The starting design was an antibody Fv that sat against a mostly helical patch of its target, an acyl carrier protein from Actinomycetes, with the heavy chain making most of the contact. Every structure here, and every gain, loss or lack of change, was computed rather than measured. Residues are numbered sequentially along each chain, not by an antibody scheme.

Target sequence: MSADRPDSGVDLIADILADLLDLESEQVTADTPLTAIDGWDSVNALRVLVYLERSSGASVDYERFTAATTVADLAALVAPVPANEGPVR

Starting design: VH: QVQLVQSGAEVKKPGASVKVSCKASGYNFTKYLINWVRQATGQGLEWMGWILPISGDTGYAQKFQGRVTMTRNTSISTAYMELSSLRSEDTAVYYCARRELYTPDPYFDYWGQGTTVTVSS VL: QSVLTQPPSVSAAPGQKVTISCSGSSSNIGSSSVSWYQQLPGTAPKLLIYDNNKRPSGIPDRFSGSKSGTSATLGITGLQTGDEADYYCGTSDKSGSRKGVFGGGTKLTVL

The two are predicted to dock like this:
């Protein structure tokens, strides 16, 4: 997926990380391991979770969240189903 | 309607342990840190550490490392602080406090009523 | 002892204004927001000011906060005898994850 599309879940996660952890959002890609992110710890992980819940208006499954290992995994927790196009989704 | 209600006063001898409870109500217990802060008579506030209730992870002030254990039971929305090898200088009021996580810099928005622990021979 | 330095006491007459200072370092006040707590005699601390200068609901506007560099200030105008209390500044210290630090406290006497 194009990295310059602002509606990608990865771009959303990168913006959240920039806001909460004082990072440059360009330093984050879909394949970035969460443990490689400066400032990533259990407290900041919960901050991200709470931010996602407040931004989406929906609760995020903690077990799915803790199973995440990359930025893409987090993006999948909040990404909407693609709206149309293509076969079964 | 956020409330933190702590267990009652304790009197202990040197060398013993004490475990103070802090029952939370009026909010989602797993979405905030619980911090523990103590205050000796006539002294200031001393931060002891935090627990993250959803995971059980903790962070302790270096001064208490090795003597303090913070735990929780999420099914009853209760946090615990246990301090071992008590000394007379551990005589204090012990507070639990909720710490907001959403903002970049956390603060303690709700406090328990305090638990007096007296350590005397 | 305390990471953040406050005067041990301040006093002023009813109706007057007082300020309480809080000095820290680049690792705490210089990089994190300041909060202030009021402790009335025999009670638990109560949040007065958060995020440097914001008041929770129920805190009157005669309480104010500010931050400059590595220092913060609590201002109290229109002093009342019910304002006699200990006042603490607090913040995070970046030397540890979510490490809380407090000032030594300032006893306010209203004479």
């Amino acid at each position: 997926m194009s990295a310059d599309r602002p509606d990608s879940g990865v771009d959303l996660i990168a913006d959240i990380l920039a806001d909460l952890l004082d990072l440059e959002s360009e330093q984050v890609t879909a394949d970035t391991p969460l443990t490689a992110i400066d400032g990533w710890d259990s407290v900041n992980a919960l901050r991200v979770l709470v931010y996602l819940e407040r931004s989406s208006g929906a609760s995020v499954d903690y077990e799915r969240f803790t199973a995440a290992t990359t930025v893409a995994d987090l993006a999948a927790l909040v990404a909407p189903v693609p709206a149309n196009e293509g076969p079964v989704r | 309607q956020v409330q933190l209600v702590q267990s009652g006063a304790e009197v202990k001898k040197p060398g013993a342990s004490v475990k103070v409870s802090c029952k939370a109500s009026g909010y989602n217990f797993t979405k905030y840190l619980i911090n523990w802060v103590r205050q000796a008579t006539g002294q200031g506030l001393e931060w002891m550490g935090w627990i993250l209730p959803i995971s059980g992870d903790t962070g302790y002030a270096q001064k208490f490392q090795g003597r303090v254990t913070m735990t929780r039971n999420t099914s009853i929305s209760t946090a615990y602080m246990e301090l071992s090898s008590l000394r007379s200088e551990d005589t204090a009021v012990y507070y639990c406090a909720r710490r907001e996580l959403y903002t970049p810099d956390p603060y303690f928005d709700y406090w328990g009523q305090g638990t007096t622990v007296t350590v005397s021979s | 002892q305390s990471v953040l330095t406050q005067p041990p006491s301040v006093s002023a007459a009813p109706g007057q204004k007082v300020t309480i200072s809080c000095s820290g370092s680049s690792s705490n006040i210089g990089s994190s927001s300041v909060s202030w707590y009021q402790q009335l005699p025999g009670t638990a601390p109560k949040l007065l000011i958060y995020d440097n200068n914001k008041r929770p609901s129920g805190i009157p506007d005669r309480f104010s906060g500010s931050k400059s560099g590595t220092s913060a200030t609590l201002g109290i105008t229109g002093l009342q005898t019910g304002d006699e209390a200990d006042y603490y500044c607090g913040t995070s210290d970046k030397s540890g994850s979510r490490k809380g630090v407090f000032g030594g406290g300032t006893k306010l006497t209203v004479l």

CDR-H3 lay at the center. The backbone of heavy L101, T103 and P104 hydrogen-bonded to target R47, and heavy L101 also packed against target L46 and R47. Heavy Y102 covered target V50, Y51 and R54, while heavy E100 formed a salt bridge with that same R54. In CDR-H1, heavy K31 touched target V50 and paired with target E53.

Heavy L33, W50 and L52 gathered around target V43, with heavy L52 also reaching target S42 and L46. Heavy I54 rested on target Y62, and heavy D57 hydrogen-bonded to target S42. The light chain contributed through R98 in CDR-L3.

The first candidate, light R98G, was predicted to bind worse than the starting design. The arginine had lain against target V43 and hydrogen-bonded to target N44, and with glycine the antibody could not be placed reliably. Losing the side chain probably removed that support and may have loosened the loop. The starting design remained the current lead.

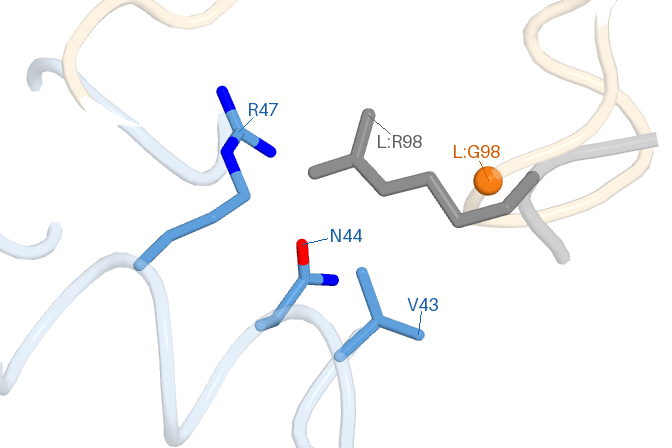
Light R98G beside target V43, N44 and R47, with the old side chain in gray, the new residue in orange and target residues in blue. Throughout, dashed lines are the polar contacts of just the one model drawn; the text counts only contacts that most of the models share.

With light S97D, computed binding went up. The CDR-L3 serine had made no steady contact, and the aspartate lay close to target D41. Neighboring negative charges would ordinarily repel, so this contact did not explain the gain. The change was kept, and in the resulting lead light R98 also formed a salt bridge with target D41.

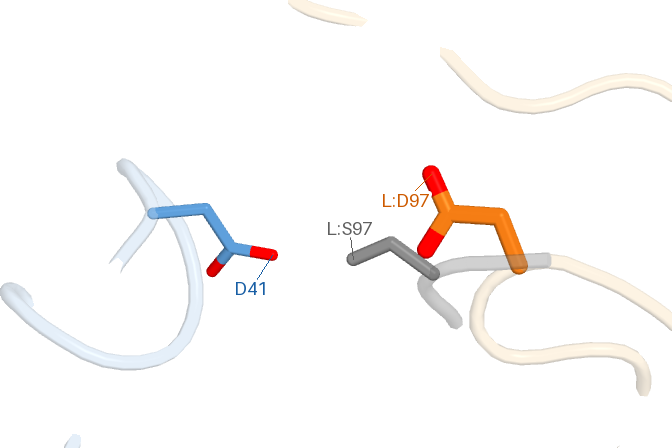
Light S97D near target D41.

The next candidate combined heavy L101P, heavy P104V and light R98S, and the modelled interface deteriorated sharply. Both heavy positions had offered backbone hydrogen bonds to target R47, and light R98 had engaged target D41, V43 and N44. No dependable pose emerged for the variant. Moving proline within CDR-H3 could have distorted the backbone around target R47, and serine lacks arginine's reach, but the effects could not be separated. None of the changes was kept.

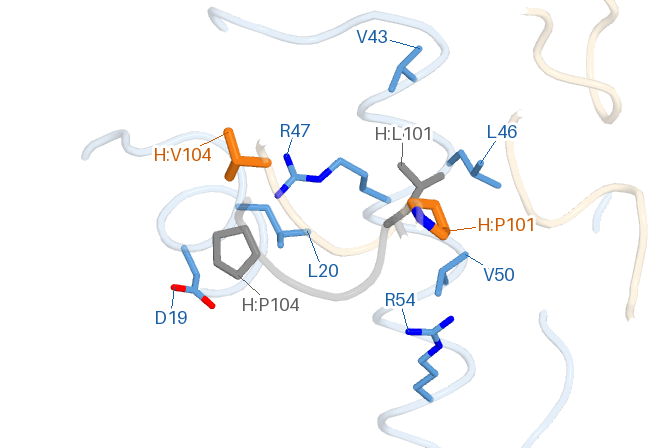
Heavy L101P and P104V, with target residues including V43, L46, R47 and V50.

Heavy I54L, L101W and D105H together were disfavored by the calculation. Leucine at heavy 54 kept target Y62 and added L46. Tryptophan at heavy 101 preserved the old contacts and extended to target V43, and heavy Y102 regained a contact with target V50. Heavy D105 had only grazed target R47, and histidine there had no steady partner.

The extra packing therefore did not yield a better design. Crowding by tryptophan, or the loss of a negative charge near target R47, might have outweighed it. The current lead stood.

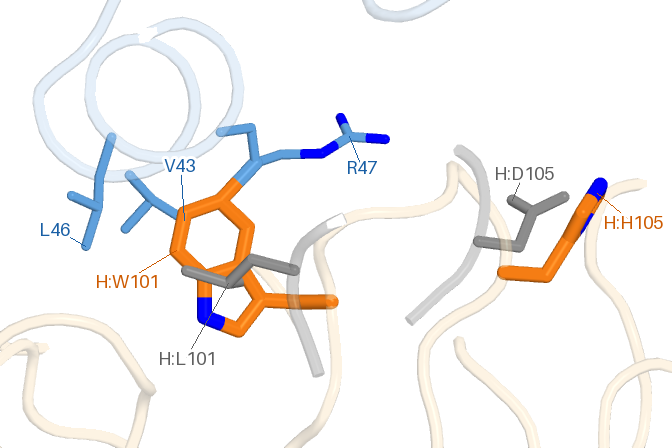
Heavy L101W and D105H beside target V43, L46 and R47.

A candidate carrying heavy L52I, E100R and Y102Q was predicted to bind far worse and was dropped. In the current lead, heavy L52 had packed against target S42, V43 and L46, heavy E100 had paired with target R54, and heavy Y102 had covered target Y51 and R54. The variant's placement was uncertain. Turning a salt bridge into a meeting of arginines was a plausible cause, though that change was never tested alone.

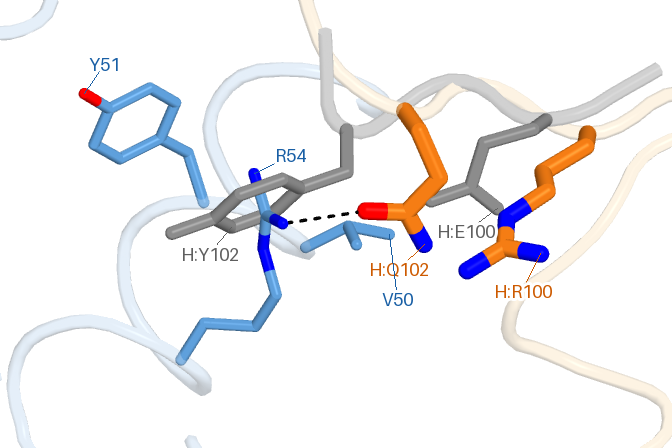
Heavy Y102Q and E100R with target V50, Y51 and R54.

For heavy D57L, Y102T and P106I, computed binding went down steeply. The model found no convincing arrangement, leaving only the old contacts as a guide. Leucine could not reproduce the side-chain hydrogen bonding of heavy D57 beside target S42, and threonine offered less surface for target Y51 and R54. Heavy P106 had scarcely touched target R47 but may have helped shape the loop. Any of these could have mattered, and the lead was unchanged.

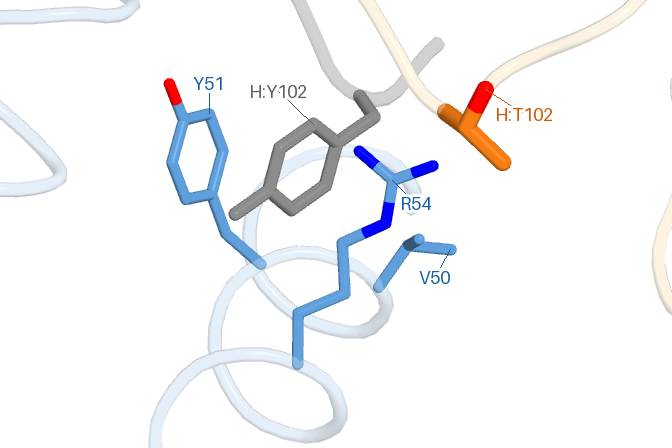
Heavy Y102T next to target V50, Y51 and R54.

Heavy L101R on its own was strongly disfavored and was not retained. The leucine had nestled against target L46 and R47 while its backbone bonded to the latter, whereas the arginine variant had no reliable pose. A positive charge was probably a poor match for a hydrophobic spot bordered by the target's own arginine.

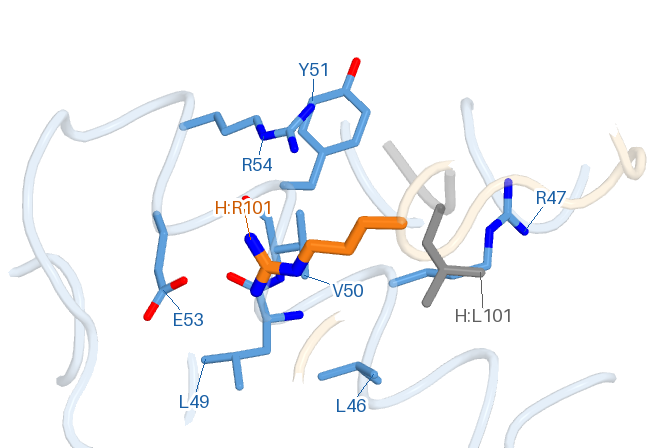
Heavy L101R laid onto the earlier design's pose, among target residues including L46, R47, V50 and E53.

Light R98H improved the modelled interface. Arginine had made a salt bridge with target D41 and a hydrogen bond to target N44. Histidine gave these up, instead hydrogen-bonding to and packing against target D41 while staying in touch with V43. Heavy Y102 also picked up target V50. The compact polar ring may have fitted this edge of the site better than a long, flexible side chain. This candidate became the current lead, carrying light S97D and R98H.

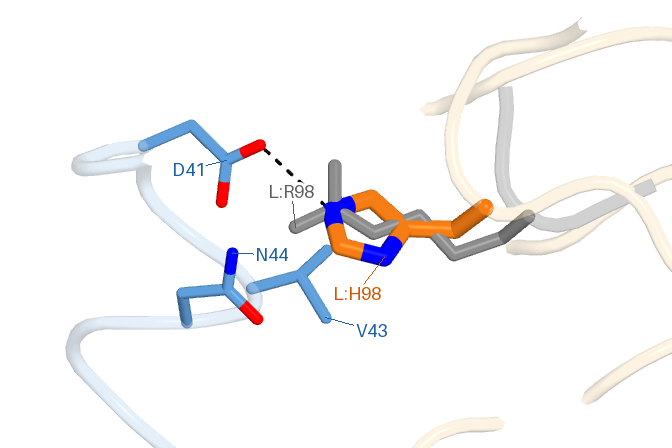
Light R98H beside target D41, V43 and N44.

Heavy Y102E left computed binding about the same. Tyrosine's packing across target V50, Y51 and R54 gave way to a salt bridge with R54, and heavy P106 lost its contact with target R47. The new charge pair seemed roughly to compensate for the lost packing. The current lead kept its tyrosine.

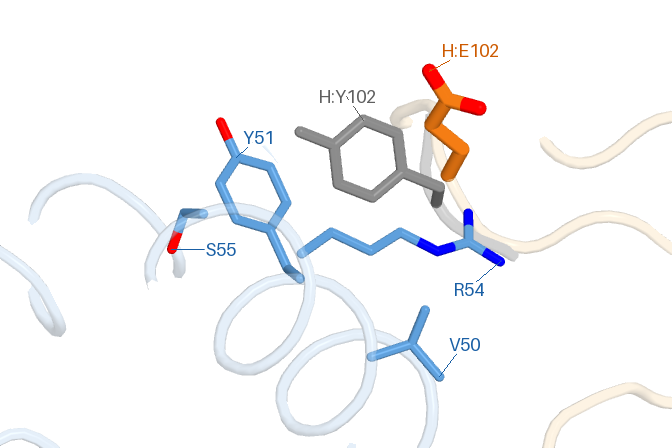
Heavy Y102E with target V50, Y51, R54 and S55.

With heavy Y102F, the antibody was predicted to bind far worse. Phenylalanine retained the ring that had covered target V50, Y51 and R54, yet the complex could not be modelled with confidence. The missing hydroxyl had shown no hydrogen bond to the target, so the contacts did not account for the drop. The change was discarded.

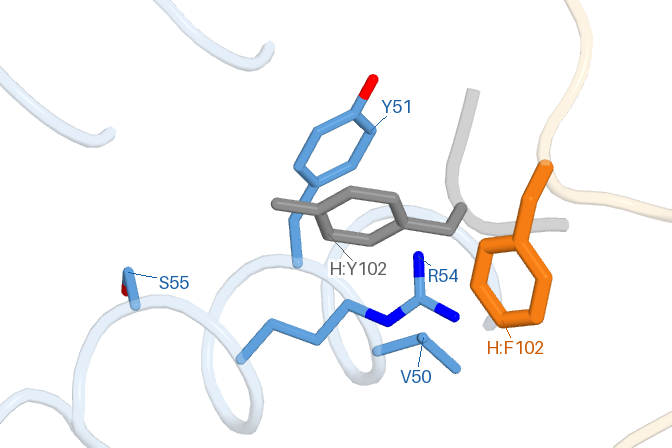
Heavy Y102F with target V50, Y51, R54 and S55.

Combining heavy P53L, heavy Y102E and the reversion light H98R made little difference to the calculation. Heavy 53 had no steady contact as either residue. This time glutamate at heavy 102 only brushed target R47, and light R98 only brushed target N44, in place of histidine's hold on target D41 and V43.

Around target R47, heavy P104 traded its backbone hydrogen bond for packing, heavy P106 lost contact, and the positive charge of heavy R99 came close. Light D97 no longer sat near target D41, which may have offset some losses, but the even outcome was not well explained. The lead stayed as it was.

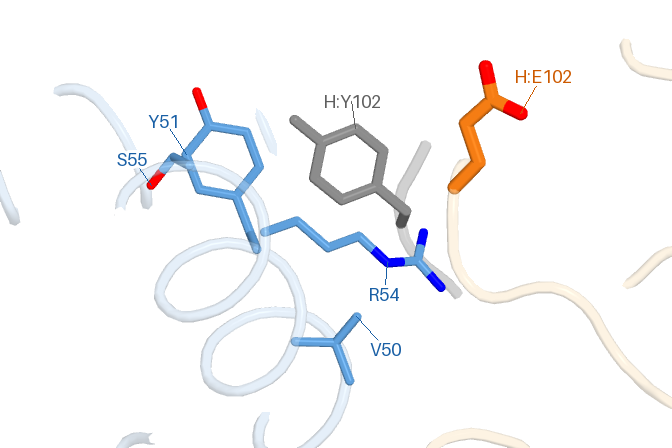
Heavy Y102E in the combined candidate, with target V50, Y51, R54 and S55.

The calculation favored heavy S55N. The CDR-H2 serine had no steady partner, and the longer asparagine just reached target S42. A polar amide would suit that neighbor, although so faint a contact was thin evidence for a cause. The change joined the current lead.

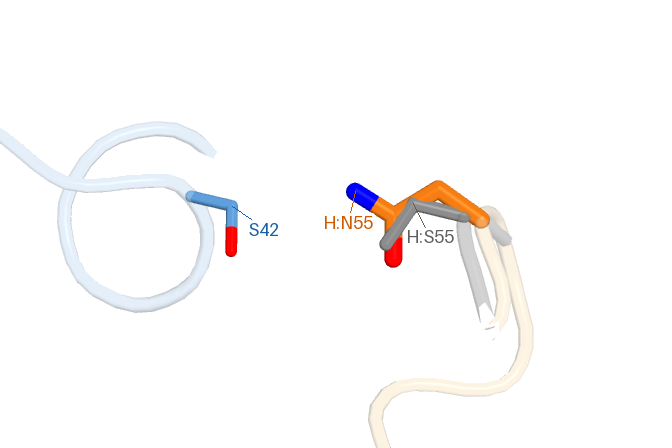
Heavy S55N near target S42.

Heavy Y102R caused a large deterioration in the modelled interface and was left out. Where tyrosine had lain over target V50, Y51 and R54, arginine gave no trustworthy pose. Repulsion from target R54 was a reasonable inference, consistent with glutamate being tolerated here, though charge could not explain the phenylalanine result.

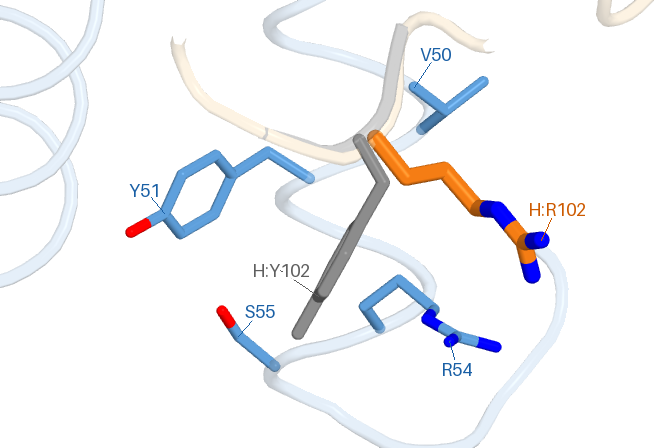
Heavy Y102R with target V50, Y51, R54 and S55.

When heavy K31R, R99L and Y102L were made together, computed binding went up. Arginine at heavy 31 kept the salt bridge to target E53 and added packing against target V50 and E53. Leucine at heavy 102 covered target V50, Y51 and R54 as tyrosine had. Heavy 99 made no steady contact before or after, but leucine removed a positive charge from a loop facing target arginines. The backbone hydrogen bond from heavy L101 to target R47, which had lapsed in the current lead, returned. No single change could be credited, and all were carried forward.

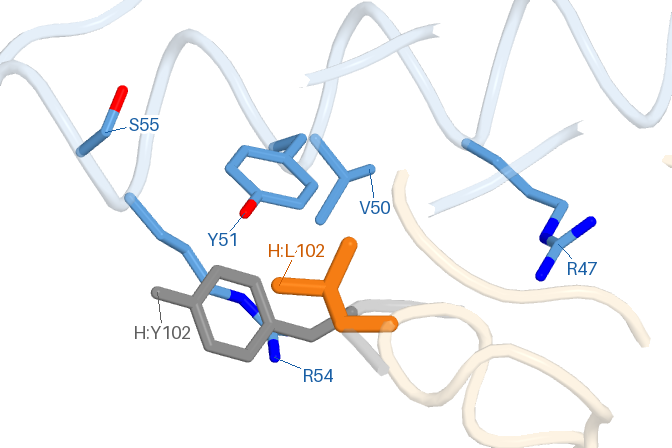
Heavy Y102L among target R47, V50, Y51, R54 and S55.

Heavy L52Y was predicted to bind much worse. Leucine had packed against target S42 and L46, whereas tyrosine retained only L46. The larger, rigid ring probably fitted poorly at this end of the target helix, and the leucine stayed.

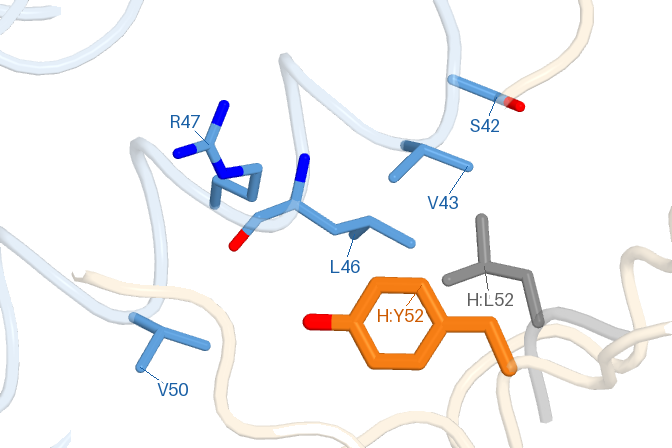
Heavy L52Y beside target S42, V43, L46, R47 and V50.

The best design overall carried heavy K31R, S55N, R99L and Y102L with light S97D and R98H. It was predicted to bind far better than the starting design, and its interface, which also included a hydrogen bond from heavy Y32 to target R54, was modelled with confidence.

Final design: VH: QVQLVQSGAEVKKPGASVKVSCKASGYNFTRYLINWVRQATGQGLEWMGWILPINGDTGYAQKFQGRVTMTRNTSISTAYMELSSLRSEDTAVYYCARLELLTPDPYFDYWGQGTTVTVSS VL: QSVLTQPPSVSAAPGQKVTISCSGSSSNIGSSSVSWYQQLPGTAPKLLIYDNNKRPSGIPDRFSGSKSGTSATLGITGLQTGDEADYYCGTSDKSGDHKGVFGGGTKLTVL

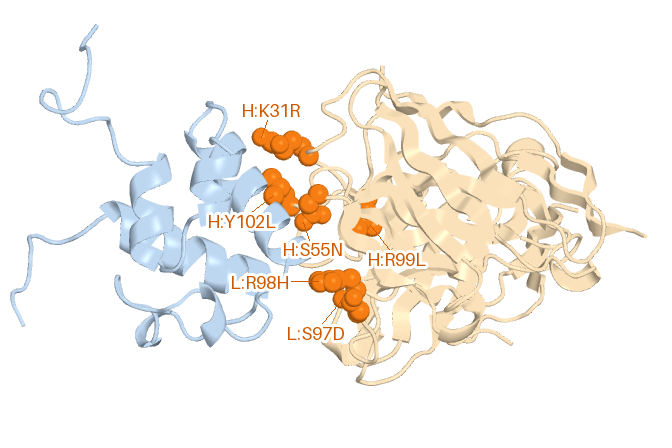
The whole final complex, with the target in pale blue, the antibody in pale orange and side chains that differ from the start as orange spheres.

Taken together, the predictions favored a binder that covered the hydrophobic strip of target V43, L46 and V50 and supplied polar partners around it. The core used leucines at heavy 52 and 101, heavy L33 and W50 against target V43, heavy I54 against target Y62, and a CDR-H3 backbone shaped to hydrogen-bond to target R47. Around the rim, the favored designs placed a positive residue at heavy 31 for target E53, a negative one at heavy 100 for target R54, aspartate at heavy 57 for target S42, and histidine at light 98 for target D41 and V43. Heavy 102 accommodated tyrosine, glutamate or, alongside other changes, leucine, but not phenylalanine, so chemical similarity was an unreliable guide there.

The calculations argued against arginine at heavy 101 or 102, close to target R47 and R54, against tyrosine at heavy 52, and against stripping the side chain from light 98. Combinations that added or removed CDR-H3 prolines were also strongly disfavored, although those changes were never isolated.